# Designing a nanobody against a bacterial DUF302 protein

The surface this nanobody covers is a run of exposed β-strand and the helices beside it, on a bacterial DUF302 domain-containing protein. It mixes hydrophobic side chains with polar ones and with backbone groups free to form hydrogen bonds. Every structure and outcome described here is computed, and none has been measured.

Target sequence: MASSFYTVESKLSAADAAKRLQEAVLKEKYGVIDVLNLKQIMAGKGVTYDDEAIVVSVCEPNYARKFLTLENTVASCLPCRISVTSRRGKTYISLPLPSAMFGLFSNGELAKAGAETEAALKRMVDAAKA

Starting nanobody (VHH, 125 residues): EVQLLESGGGLVQPGGSLRLSCAASGRTFSINETGWFRQAPGKGREFVATISNNGREIYYGDSVKGRFTISRDNSKNTAYLQMNSLRAEDTAVYYCAANLIVYLRPLRPSDVDYWGQGTQVTVSS

Predicted complex (target, then binder):
Amino acid sequence: MASSFYTVESKLSAADAAKRLQEAVLKEKYGVIDVLNLKQIMAGKGVTYDDEAIVVSVCEPNYARKFLTLENTVASCLPCRISVTSRRGKTYISLPLPSAMFGLFSNGELAKAGAETEAALKRMVDAAKA
Amino acid sequence: EVQLLESGGGLVQPGGSLRLSCAASGRTFSINETGWFRQAPGKGREFVATISNNGREIYYGDSVKGRFTISRDNSKNTAYLQMNSLRAEDTAVYYCAANLIVYLRPLRPSDVDYWGQGTQVTVSS
């Protein structure tokens, strides 16, 4: 899955990396749609998970409209979900690349439109590396 | 901009209950976290509770855990603070607070993006 994702290690804790990521999203004029803490969700259902797993969902509404206009079923791949996870004391930020994900739809205009967002998304991820 | 309006404050006896409301207006779609602080006379603002927009990230200040419950109704852009088992030390002005991001921890006053005007809660015999 490494070829379909932009993944970096962060020097920050998962919580601090998620905070920096959200700040970077707002700086890029994107919206933070949702923040899921999967560890806490699992704990609430009686399942213990010892690492961190945070999902930050981000959206730019004009691009969302453009994607949906080109391919209505792309909705199942929206909004973009950036993960902030831990393993063996290290924090990782992982971005599923729109060009890779939208390739599932065999729609060249959609793939091109998705690729237009990748530079901003990568900047958001890089800001949270510390 | 975002405007926050608190309501539901008042006078209540020790051991009683009170429910505060915080109605948000303006650019409410940008709010991802809503919470409450309180300020007793001569003191700084103390964190009380916070809740994320999806309702899953909830934090309480140590002094209110088990007695207060934060909730929200997204259809009304309103957050609620249910205060049970009230004590004299709960007497304060209660401020609604809102943030553009989710902090994943108890908040400090410096974290807050928007403040309400406050509503007085008085707990006395």

Numbering runs sequentially along each chain and follows no antibody scheme. At the start, the binder's CDR1 meets target V32, CDR2 meets D34 and V35, and CDR3 reaches K19, Q22, L26, V35 and I54. Swaps are always in the binder, and each variant is built on and compared with the baseline, the best design so far.

## 1. E57L and L104R

E57 in CDR2 only grazes target N37 and Q40, while L104 in CDR3 rests against target V35 and I54. The predicted effect of swapping both is strongly negative. The variant cannot be placed reliably on the target. Putting a charged arginine against hydrophobic side chains is a plausible cause, though E57L may contribute.

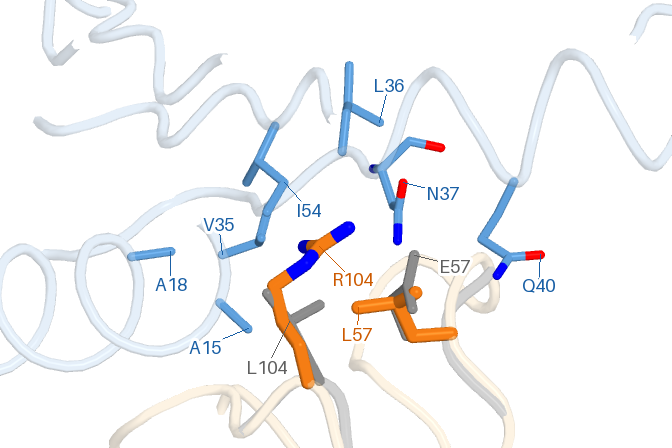
L104R and E57L laid onto the earlier design's pose near target V35, N37, Q40 and I54, with old side chains gray, new ones orange and target residues blue. Here and below, any dashes link polar atoms that lie close in one sampled model; the description keeps to bonds found in a majority of the models.

## 2. N54F

Binder N54 in CDR2 lies against target D34 and hydrogen-bonds to it and to the backbone of V35. With phenylalanine here, the predicted effect is negative. No dependable binding arrangement emerges, probably because the bulky ring cannot supply the hydrogen bonds that the amide makes.

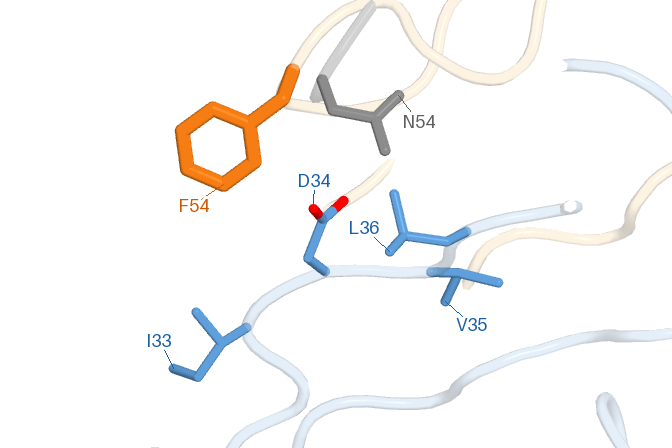
N54F beside target I33, D34, V35 and L36.

## 3. N32M and R56Y

Binder N32 in CDR1 touches target V32 and hydrogen-bonds to its backbone. R56 in CDR2 has only faint contact with target L36 and I41. Together, the swaps have a negative predicted effect. The binder's position becomes uncertain, and this variant alone cannot show which swap is responsible.

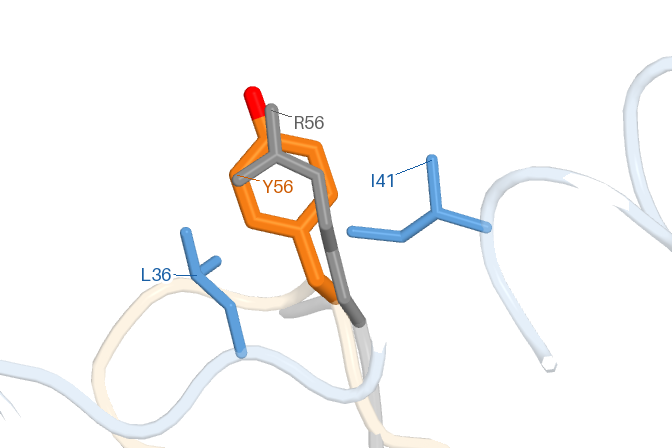
R56Y with target L36 and I41.

## 4. V102D

V102 in CDR3 sets its side chain against target V35, and its backbone hydrogen-bonds to target Q22. Aspartate has a large negative predicted effect, and the modelled complex is no longer reliable. An aspartate could in principle keep the backbone bond, so the likelier problem is a charge losing its water against hydrophobic V35.

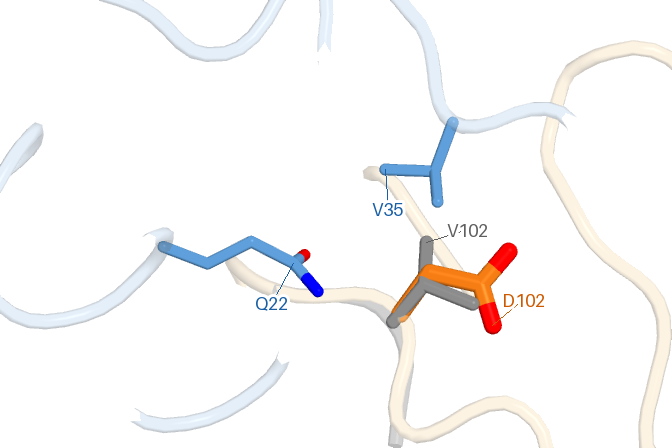
V102D with target Q22 and V35.

## 5. R56Y

This variant changes only R56, which skims target L36 and I41. The predicted effect is positive, and R56Y enters the baseline. Y56 settles against target I41, and binder E57 gains a hydrogen bond to target N37. An aromatic ring probably suits this hydrophobic spot better than a flexible, charged side chain. The result also points to N32M as the harmful swap in variant 3.

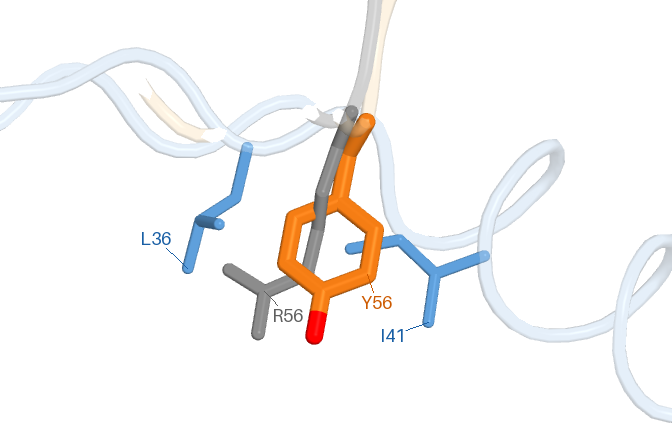
R56Y next to target L36 and I41.

## 6. N32P

In the baseline, binder N32 hydrogen-bonds to the backbone of target V32. Proline leaves the predicted outcome about unchanged, so the baseline stays. P32 only brushes V32, but binder N53 gains a hydrogen bond to the backbone of target I33, which may make up for the bond that proline gives up.

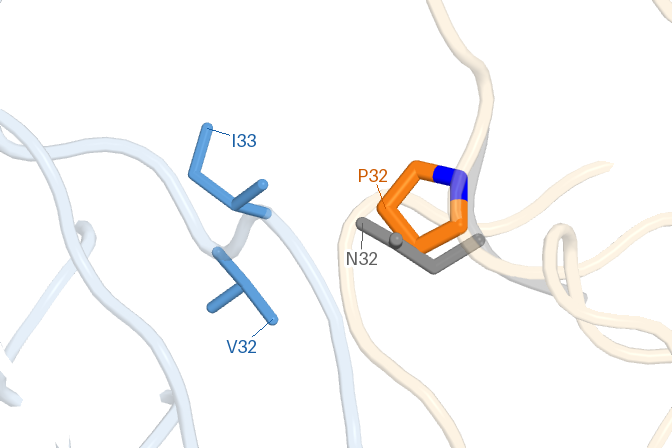
N32P with target V32 and I33.

## 7. E57H and L104V

E57 now touches and hydrogen-bonds to target N37, and L104 contacts target A15 and I54. For this pair, the predicted effect is strongly negative, with no trustworthy placement of the binder. Histidine may fit poorly beside N37, or valine may be too short to reach the hydrophobic patch; the two cannot be separated here.

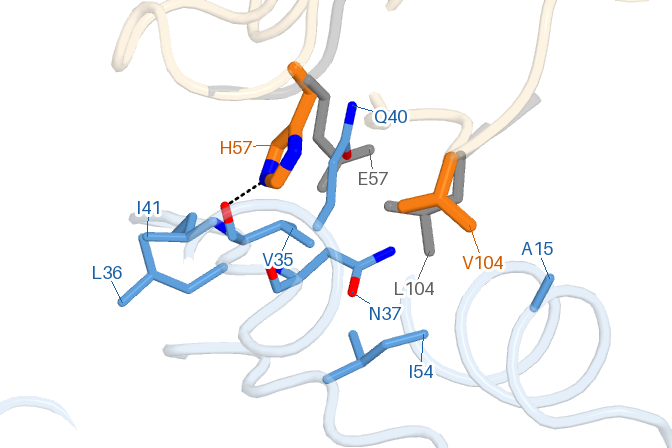
E57H and L104V near target A15, V35, N37 and I54.

## 8. E57V and V102I

These swaps replace E57, the partner of target N37, and V102, which contacts target V35 and bonds through its backbone to Q22. The result is a large negative predicted effect. The position of the binder is again unresolved. Valine at 57 cannot hydrogen-bond through its side chain, and the larger isoleucine may crowd V35, so either could be the cause.

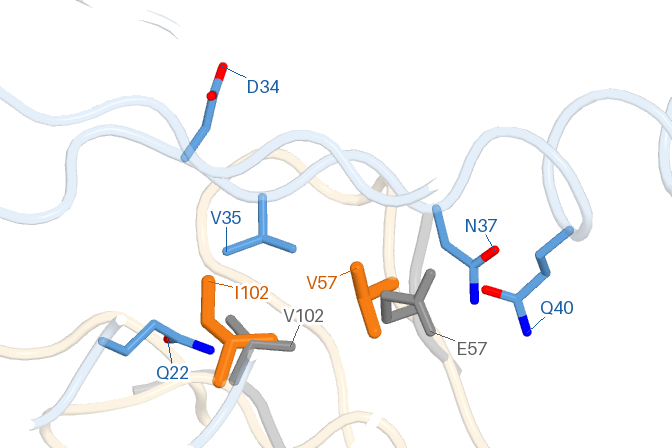
V102I and E57V near target Q22, V35 and N37.

## 9. E57Q

E57, hydrogen-bonded to target N37, becomes its uncharged amide counterpart. The predicted effect is neutral, and the baseline keeps E57. Q57 bonds to the backbone of target V35 and N37 and lies against L36 and N37. The negative charge therefore seems dispensable when a polar side chain of similar length takes its place.

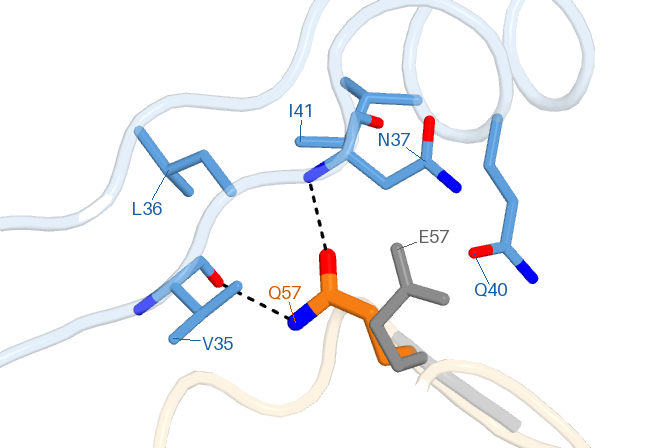
E57Q with target V35, L36 and N37.

## 10. N54S and I101V

Binder N54 bonds to target D34 and the V35 backbone, and I101 in CDR3 leans on target Q22. Shortening both has a strongly negative predicted effect. S54 keeps the V35 bond but loses D34, while V101 still touches Q22. The lost D34 interaction is the visible difference, although the smaller side chain at 101 may also matter.

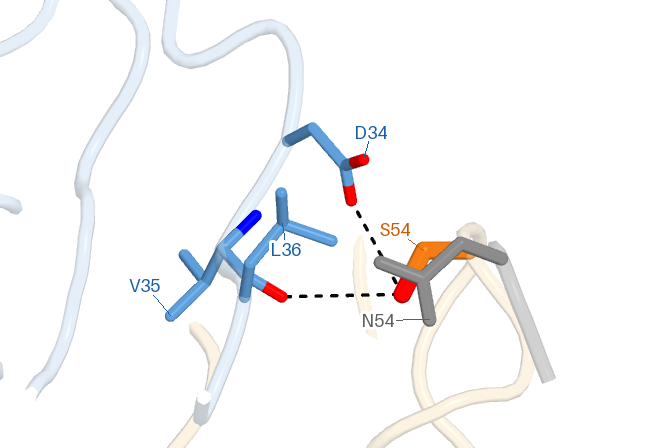
N54S with target D34, V35 and L36.

## 11. S30W and N32P

S30 in CDR1 has no consistent contact with the target, and binder N32 bonds to the backbone of target V32. Here the predicted effect is strongly positive, and both swaps join the baseline.

W30 lies across target I33, C59 and P61, and P32 sits against V32. Elsewhere, binder F29 reaches target P61, N53 bonds to the I33 backbone and Y56 adds contact with L36, while E57 no longer rests against N37. Since N32P alone is neutral, the gain probably involves the large indole covering more hydrophobic surface, perhaps with proline shaping the loop.

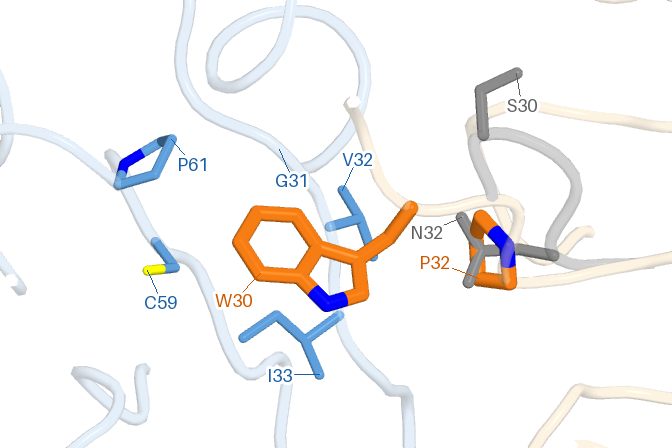
S30W and N32P with target G31, V32, I33, C59 and P61.

## 12. Y59K and Y103G

Binder Y59 in CDR2 makes marginal contact with target Q40, and Y103 in CDR3 lies along target K19. The predicted effect of the pair is negative. Neither new residue holds a lasting contact, and binder N54 no longer rests against target D34. Binder L104 gains target A15 and R105 forms a salt bridge with target D16, but these evidently do not compensate. Glycine removes the ring from K19 and may loosen CDR3, though Y59K could share the cost.

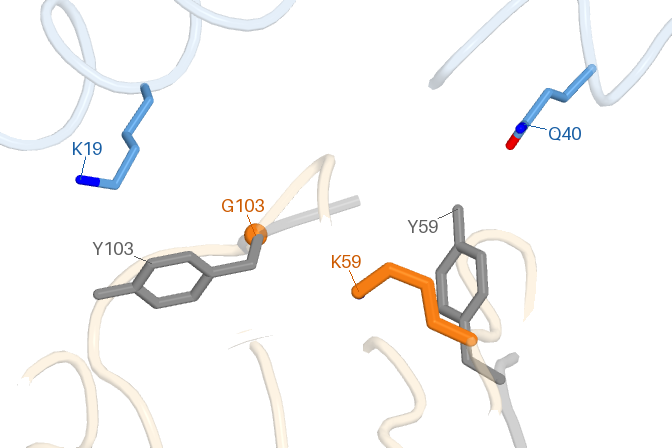
Y103G and Y59K with target K19 and Q40.

## 13. P32I and Y59T

Binder P32 rests on target V32, and Y59 is just within reach of target Q40. These swaps give a large negative predicted effect. I32 spreads over target V32, I33 and D34, while T59 makes no regular contact. Binder E57 regains contact with target N37, but F29 loses P61, W30 loses C59 and N53 loses its bond to I33. Isoleucine may displace CDR1 despite touching more of the target itself, although the part played by Y59T is unknown.

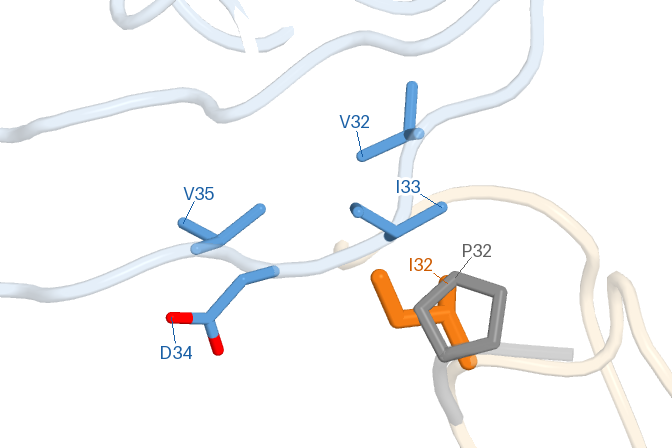
P32I with target V32, I33, D34 and V35.

## 14. P32N

Binder P32, in contact with target V32, reverts to the starting asparagine. The predicted effect is strongly negative. N32 restores the hydrogen bond to the V32 backbone, and E57 again touches target N37. However, W30 loses target I33 and C59, and F29 loses P61. This single swap shows that proline matters once W30 is present, probably because its rigid backbone holds the tryptophan in place.

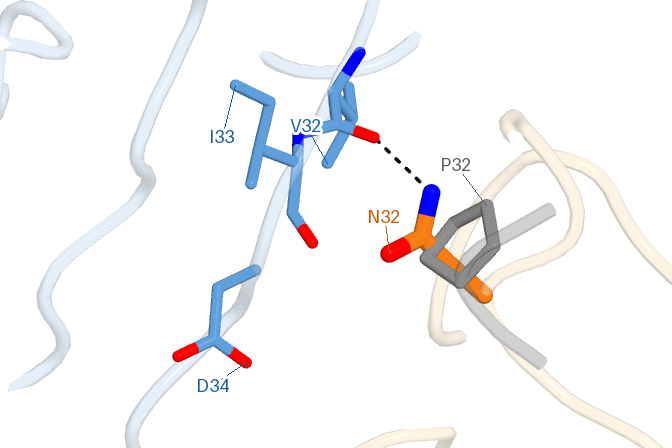
P32N with target V32, I33 and D34.

## 15. F29Q and L104M

F29 in CDR1 touches target P61, and in this baseline L104 touches target V35. The predicted effect is positive, so both swaps are carried forward. Q29 has no persistent target contact, while M104 reaches both V35 and I54. The longer, flexible methionine may fill this hydrophobic patch better, but neither swap is tested alone.

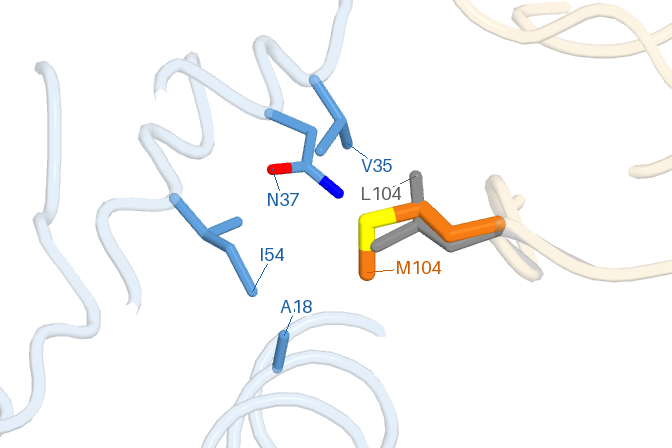
L104M with target A18, V35, N37 and I54.

## The final design

The best design overall is variant 15, which carries F29Q, S30W, N32P, R56Y and L104M. Its predicted advantage over the start is large, and its interface is modelled with confidence.

Final sequence: EVQLLESGGGLVQPGGSLRLSCAASGRTQWIPETGWFRQAPGKGREFVATISNNGYEIYYGDSVKGRFTISRDNSKNTAYLQMNSLRAEDTAVYYCAANLIVYMRPLRPSDVDYWGQGTQVTVSS

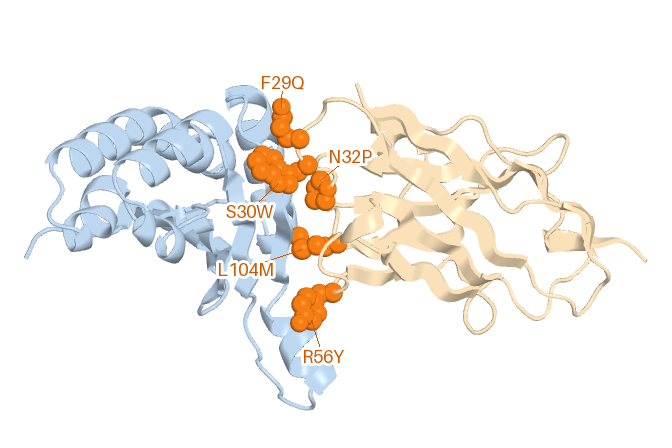
The whole final complex, with the target pale blue, the binder pale orange and side chains that differ from the start as orange spheres.

## What the target wants from a binder

In CDR1, the predictions favor a large aromatic at binder position 30, covering target G31, I33, C59 and P61, together with proline at 32 against target V32. The two are best kept as a pair, while position 29 need not touch the target.

In CDR2, they favor small hydrogen-bonding side chains along the target strand, with binder N53 bonding to the I33 backbone and N54 to the V35 backbone. Tyrosine at 56 suits target L36 and I41, and binder Y59 hydrogen-bonds to target Q40 in the final model. Position 57 accepts glutamate or glutamine.

In CDR3, they favor hydrophobic and aromatic side chains: L100 and I101 against the target helix bearing Q22 and L26, V102 against V35 with its backbone bonded to Q22, Y103 along K19, and methionine or leucine at 104 against V35 and I54.

The clearest things to avoid, each seen as a single swap, are aspartate at binder position 102, a bulky nonpolar ring at 54, and asparagine at 32 when W30 is present. Arginine or valine at 104, glycine at 103, and leucine, valine or histidine at 57 also look unfavorable, though that evidence comes only from paired swaps.